The starting design is a nanobody modelled against an ABM domain-containing protein from Pseudomonas, where it sits on a largely helical patch and a neighbouring loop.

Target sequence: MSSRVYVMASFVVKPQGLETMRGVLAELSRQTALEPGCLEYAYYQSLANPLEFSSFEVWEDPDSEARHWQTPHLQAALAQASDLLQGDARIVKYQRVTG

Starting design: EVQLVESGGGLVQPGGSLRLSCAASGFKFKYYAMHWVRQAPGKGLEWIGRIIFTGDTAYAPSLKSLVTISRDNSKNTLYLQMNSLRAEDTATYYCVRDDGGEGIGGLDHWGQGTTVTVSS

Predicted complex (target, then binder):
Amino acid sequence: MSSRVYVMASFVVKPQGLETMRGVLAELSRQTALEPGCLEYAYYQSLANPLEFSSFEVWEDPDSEARHWQTPHLQAALAQASDLLQGDARIVKYQRVTG
Amino acid sequence: EVQLVESGGGLVQPGGSLRLSCAASGFKFKYYAMHWVRQAPGKGLEWIGRIIFTGDTAYAPSLKSLVTISRDNSKNTLYLQMNSLRAEDTATYYCVRDDGGEGIGGLDHWGQGTTVTVSS
């Protein structure tokens, strides 16, 4: 019995990196949406602080989420993002507890 | 300036073990996939393996049981552990950064290499 994996990434972008990061996230999202097992994948900008971003991701099973980490488009996004972040990204995986 | 400096090479007997290190500087090391590649005298480049952001590794099938790649992000250091060394493992070993480009085009920075000689 497989279960969905929910992932949330949180990070803070340098002010001068905002426009570039939007492009990085757009391309990353475009390619990730084509991956088998990617059920939902989007990045959101905080309404309270425009430098703060979070993802909300839903993966069909642990194997599909693990394969995502092996993709060239994720590696490219990480390399490009590395100089655009204040501090480190935080990435946490969840299982659903309601509904 | 991106720099990758390999160390730990030397002369070793067949059957021995050796650990190579690669000191990285000038970039946020933890965010890059990192590779080990070797070149035996008179031969082409041979990919050994790589390690990604999460610490997950992949290896050339012929070397999988003989090598282990690890990283210490707090020291900006990449490692290659080699066991059961054979004469055919004699080579120059390179630490290589991967920016996510396709194929070898993504391997954008290379160290100068460290030489391992396996001889009785």

Numbering runs sequentially along each chain. In the binder's CDR1 loop, Lys28 touches target Ser82, Lys30 forms a salt bridge with target Asp88, and Tyr32 rests on target Ala79. Binder Tyr31 lies against target Leu78, Ser82 and Leu85, and hydrogen-bonds to Asp88 and the Ala89 backbone. In CDR2, Arg50 hydrogen-bonds to target Gln70, while Ile52, Phe53 and Thr54 gather around target Trp69. Every structure and effect here comes from computational prediction, with nothing measured in a lab.

What does D99F, an aromatic ring in place of an acid in CDR3, do?

Prediction: It is expected to reduce affinity greatly. Binder Asp99 only brushes target Gln75, Ala76 and Ala79, and with phenylalanine the binder cannot be placed reliably. The loop may depend on a small, polar residue here.

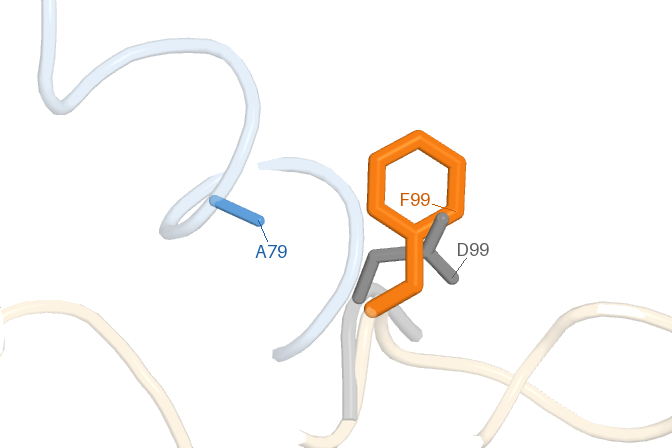
D99F overlaid on the earlier pose, with the old side chain gray, the new one orange and target Ala79 blue. In every panel, a dashed line is a polar contact in that particular model; a bond that most other predictions lack is treated as absent in the text.

What happens next door with G100I?

Prediction: Predicted affinity is much lower. Binder Gly100 grazes target Pro72, Gln75 and Ala76, and the mutant has no dependable binding arrangement. A branched side chain may not fit so near the helix.

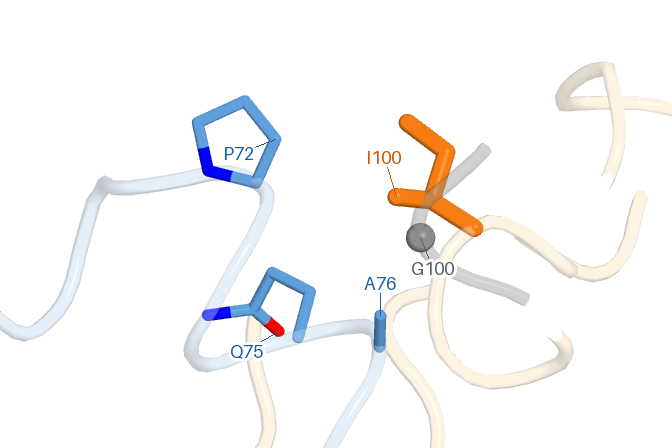
G100I overlaid on the earlier pose, with target Pro72, Gln75 and Ala76.

Does K30R, which exchanges one positive side chain for another in CDR1, matter?

Prediction: The mutant is predicted to bind more tightly, and becomes the running best. Arginine keeps lysine's packing and salt bridge with target Asp88 and adds a hydrogen bond to the Ala89 backbone. Its broad guanidinium group plausibly lets it serve both partners on this target loop.

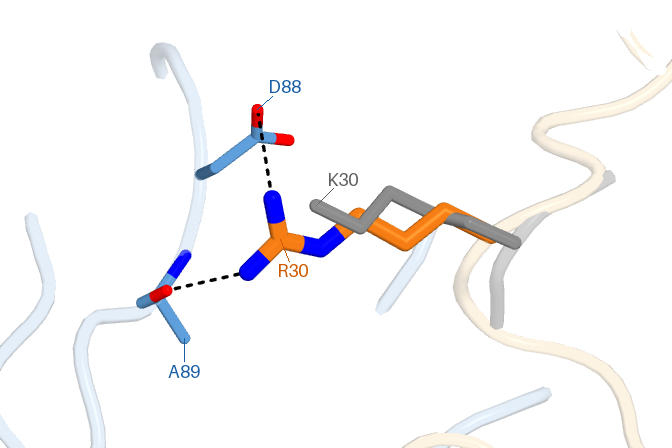
K30R with target Asp88 and Ala89.

With Arg30 in place, how does R50V in CDR2 fare?

Prediction: Predicted affinity falls far below that of the running best. Valine's side chain cannot make the hydrogen bond that binder Arg50 gives target Gln70, and the binder's placement becomes uncertain.

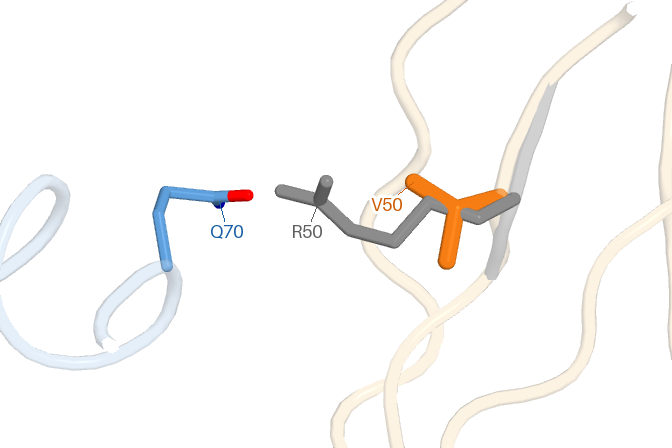
R50V overlaid on the earlier pose, with target Gln70.

And R50S, a small polar residue at the same position?

Prediction: This mutant is predicted to bind much more weakly. No reliable complex emerges. Serine can form hydrogen bonds, but is probably too short to reach target Gln70 as arginine does.

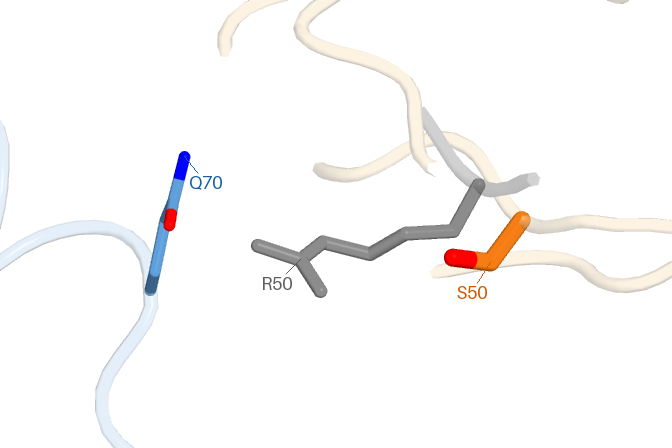
R50S with target Gln70.

What follows from Y32G in CDR1?

Prediction: A large drop in affinity is expected. The ring that rested on target Ala79 is gone, and the binding position is left in doubt. Glycine offers no replacement surface and may also loosen the loop.

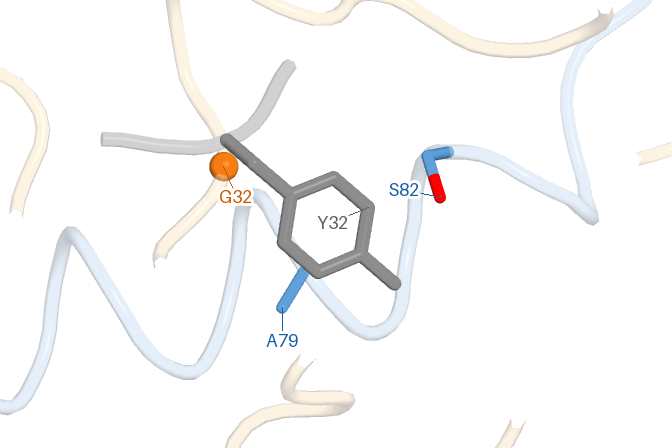
Y32G with target Ala79 and Ser82.

Back in CDR3, what does G100Y bring?

Prediction: Predicted affinity is far lower. Glycine's light contact with target Pro72, Gln75 and Ala76 gives way to an uncertain arrangement, perhaps because there is no room for a ring.

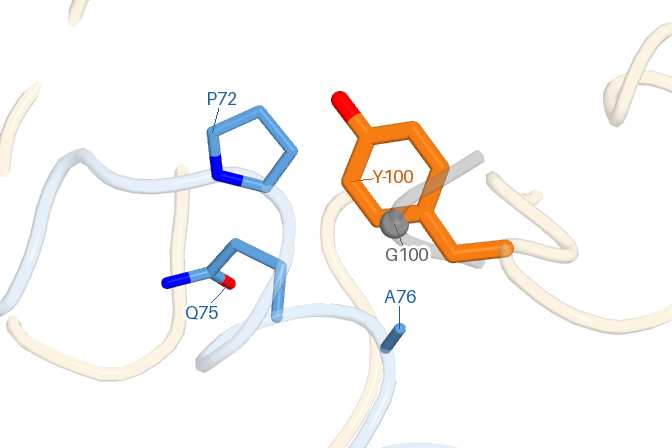
G100Y with target Pro72, Gln75 and Ala76.

How about G100L, with a more flexible side chain?

Prediction: Much weaker binding is predicted. Where glycine skimmed the target helix, leucine yields no trustworthy fit. Together with isoleucine and tyrosine, this suggests a need for glycine's small size or its backbone freedom.

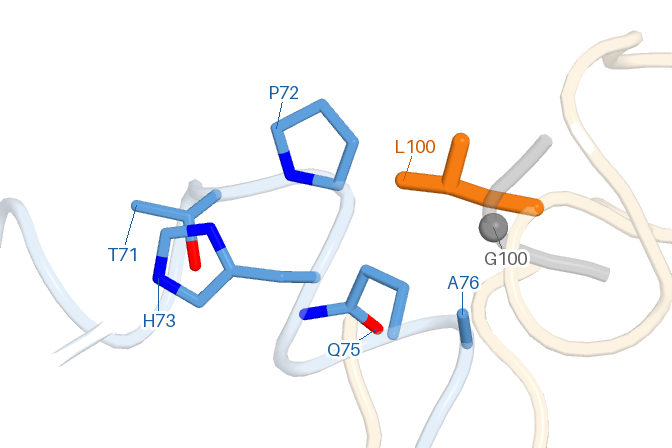
G100L overlaid on the earlier pose, with target Thr71, Pro72, His73, Gln75 and Ala76.

What does T57A, which trims a CDR2 side chain, do?

Prediction: It is expected to enhance affinity, and joins K30R in the running best. Neither threonine nor alanine here holds a steady contact with the target, but neighbouring binder Asp56 gains a hydrogen bond to target Gln70. The benefit may be indirect, through a shift in how the loop settles.

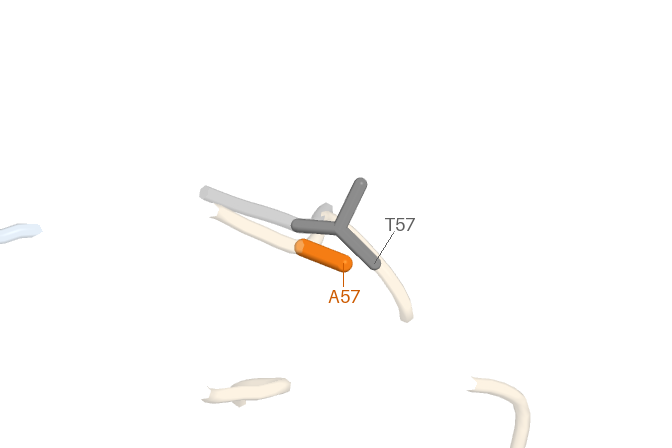
T57A, with no target residue near enough to be drawn.

How does F53L, one hydrophobic residue for another in CDR2, compare?

Prediction: The mutant is predicted to bind far more weakly. Binder Phe53 lies against target Trp69, Leu78 and Ile91, whereas leucine keeps Trp69 and Leu78 but misses Ile91 on the strand. The bond from binder Asp56 to target Gln70 also disappears. The ring's breadth seems necessary to cover this hydrophobic patch.

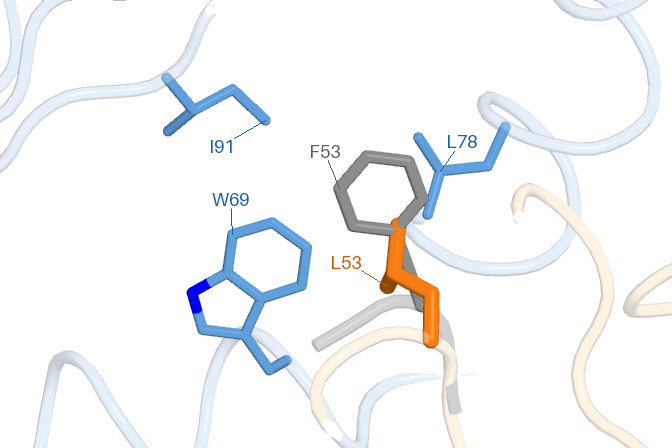
F53L with target Trp69, Leu78 and Ile91.

What if CDR3 takes D99L, a nonpolar residue close to aspartate in shape?

Prediction: Predicted affinity is much lower. Leucine, like aspartate, only brushes target Gln75, Ala76 and Ala79. Binder Ile52 gains contact with target Gln75, and binder Gly101 a backbone hydrogen bond with target Pro72, while binder Asp56 loses its bond to target Gln70. New contacts alone do not make a better design, and the missing carboxylate may matter more.

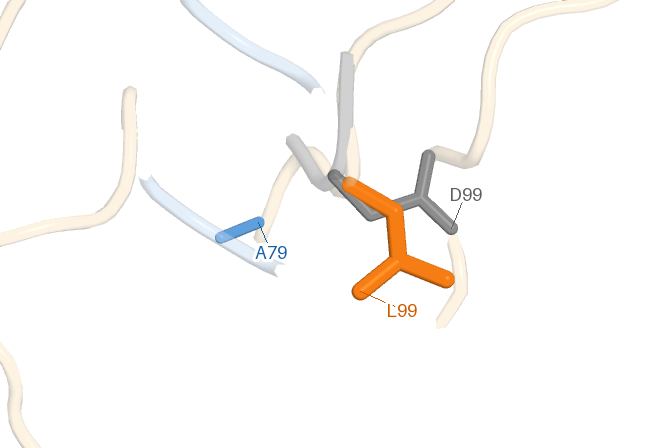
D99L with target Ala79.

What is the effect of R30F in CDR1?

Prediction: It is expected to reduce affinity sharply. Phenylalanine can supply neither arginine's salt bridge to target Asp88 nor its hydrogen bond to the Ala89 backbone, which may be why no convincing complex forms.

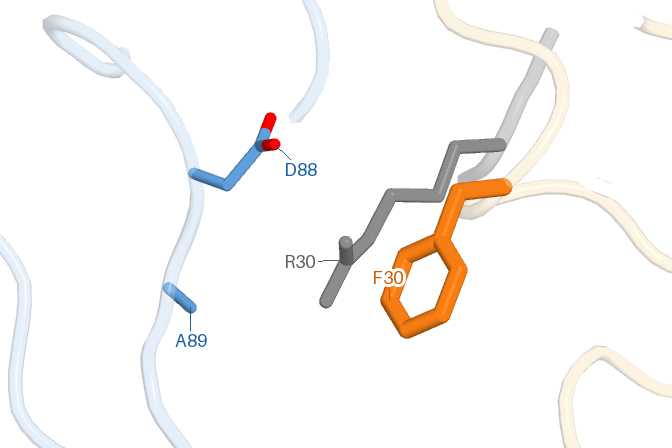
R30F with target Asp88 and Ala89.

How does D99I, which branches nearer the CDR3 backbone, fare?

Prediction: Far weaker binding is predicted. The faint contacts with target Gln75, Ala76 and Ala79 persist, but binder Arg30 loses its salt bridge to target Asp88. Every hydrophobic replacement tried here fares badly, suggesting that Asp99 helps hold the binder's loops in position.

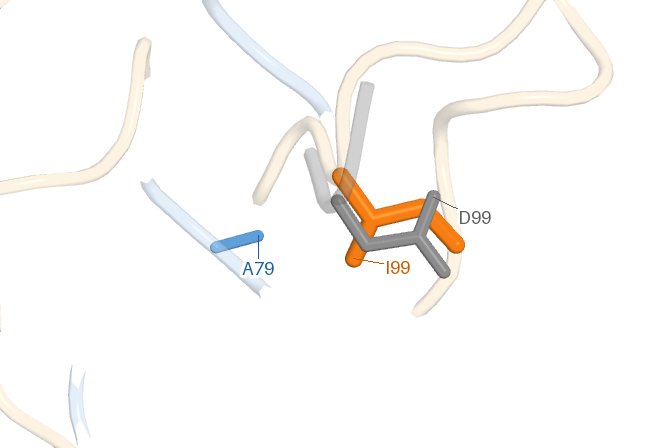
D99I with target Ala79.

What about K28T in CDR1?

Prediction: Predicted affinity drops steeply. In the running best, Lys28 lies against target Ser82 and hydrogen-bonds to the Leu85 backbone. With threonine the placement is unreliable, possibly because it lacks lysine's reach and charged tip.

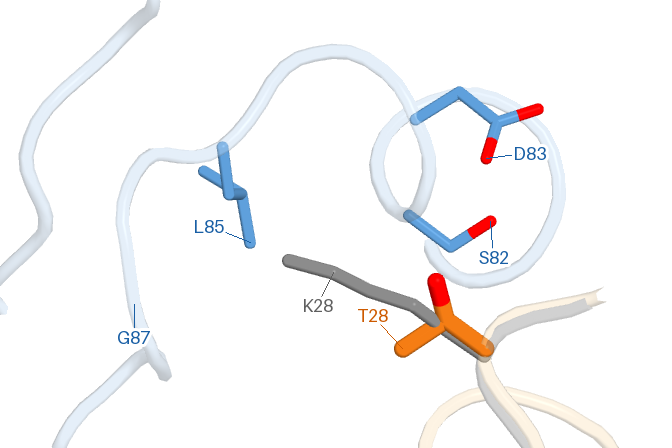
K28T overlaid on the earlier pose, with target Ser82, Asp83, Leu85 and Gly87.

What does R50Y, a large side chain with a hydroxyl, do in CDR2?

Prediction: It is expected to reduce affinity greatly. No dependable arrangement replaces the one in which arginine bonds to target Gln70. Taken with valine and serine, this points to arginine's particular combination of length, charge and hydrogen-bond donors.

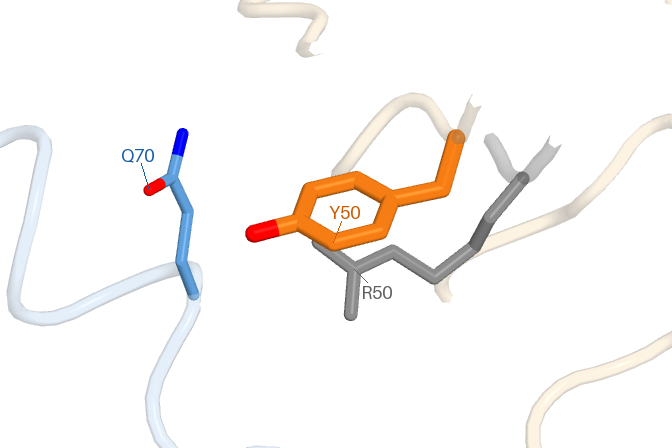
R50Y with target Gln70.

And proline in CDR1, with R30P?

Prediction: The mutant is predicted to bind much more weakly. Its position on the target is unresolved. Like phenylalanine, proline lacks the group that engages target Asp88 and Ala89, and it may also distort the loop.

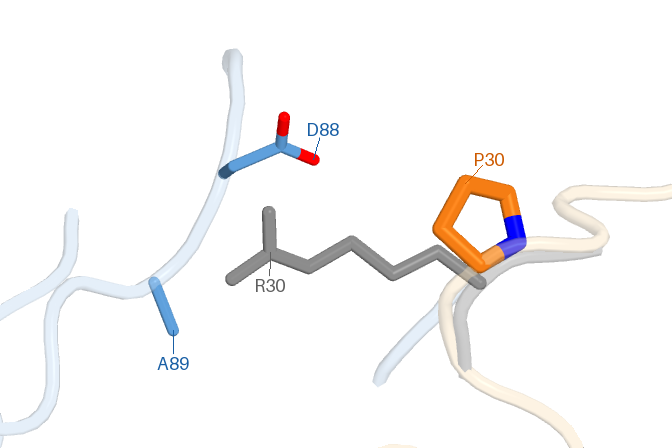
R30P overlaid on the earlier pose, with target Asp88 and Ala89.

What comes of A58N, which adds an amide to CDR2?

Prediction: Predicted affinity is higher, and the mutation is carried into the running best. Binder Ala58 has no steady target contact, whereas asparagine just reaches target Gln70. An amide suits that polar neighbour, though so light a contact does not fully explain the gain.

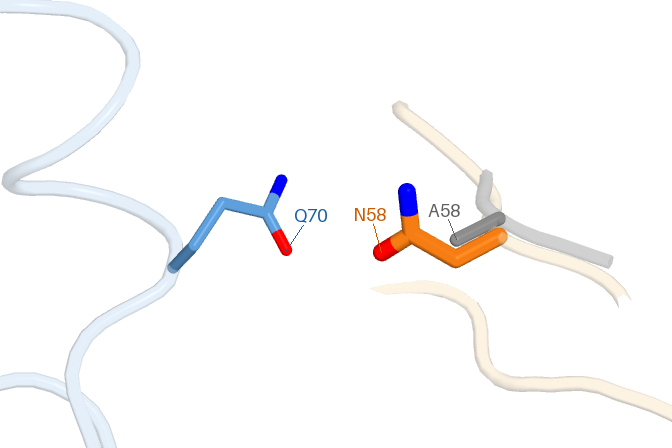
A58N with target Gln70.

How does K28H in CDR1 compare with this running best?

Prediction: Much lower affinity is expected. Histidine still touches target Ser82 and gains packing and a hydrogen bond with Asp83, but gives up lysine's hydrogen bonds to the target's Ser82 and Leu85 backbone. As with threonine, reaching that backbone appears to be what matters.

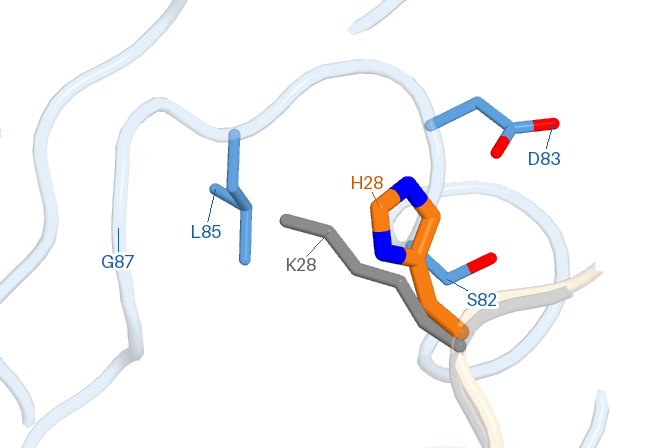
K28H with target Ser82, Asp83, Leu85 and Gly87.

What does E102D, a shorter acid in CDR3, change?

Prediction: The mutant is predicted to bind more weakly. Binder Glu102 has no lasting target contact, and aspartate merely grazes target Pro72. The contacts do not explain the decline.

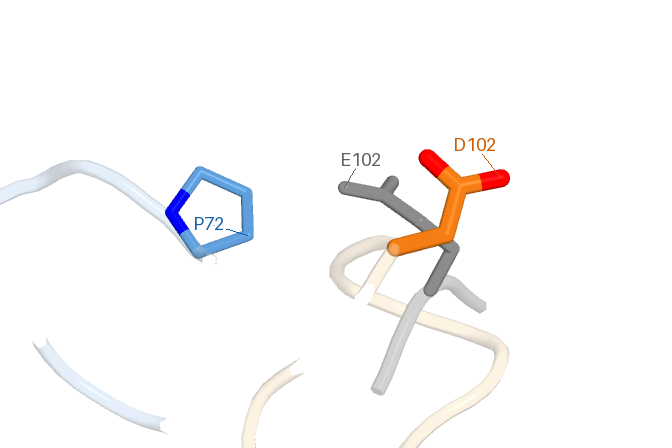
E102D with target Pro72.

The best design overall is K30R+T57A+A58N, with a confidently modelled interface and a predicted affinity far above that of the start.

Final design: EVQLVESGGGLVQPGGSLRLSCAASGFKFRYYAMHWVRQAPGKGLEWIGRIIFTGDANYAPSLKSLVTISRDNSKNTLYLQMNSLRAEDTATYYCVRDDGGEGIGGLDHWGQGTTVTVSS

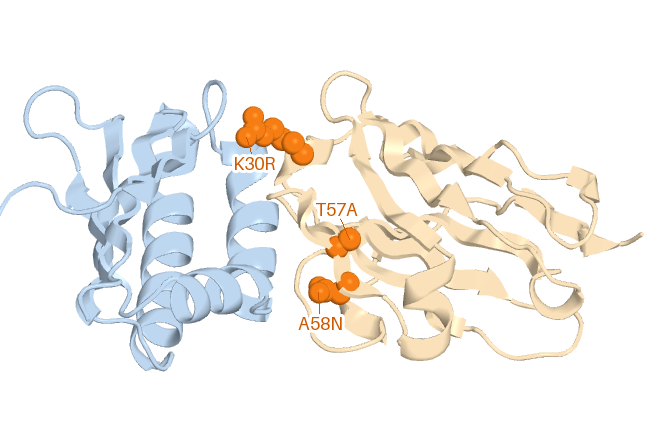
The final complex, with the target pale blue, the binder pale orange and the side chains of K30R+T57A+A58N as orange spheres.

For this target, the predictions favor long, positive side chains at three binder positions: Lys28 for the target backbone at Ser82 and Leu85, Arg30 for target Asp88, and Arg50 for target Gln70. They also favor aromatic rings: Phe53 across target Trp69, Leu78 and Ile91, and Tyr32 on target Ala79. Binder Tyr31, Ile52 and Thr54 remain part of the interface, though no mutant tests them.

In CDR2, the predictions prefer Ala57 and Asn58, which have little or no direct contact. The reasons for the gains remain tentative, since the hydrogen bonds from binder Arg30 to target Ala89 and from binder Asp56 to target Gln70 are not among the final model's contacts.

In CDR3, the predictions favor keeping Asp99, Gly100 and Glu102, however little they touch the target. The changes to avoid are bulky or hydrophobic side chains at binder positions 99 and 100, smaller replacements for the rings at 32 and 53, and loss of the long, charged hydrogen-bond donors at 28, 30 and 50.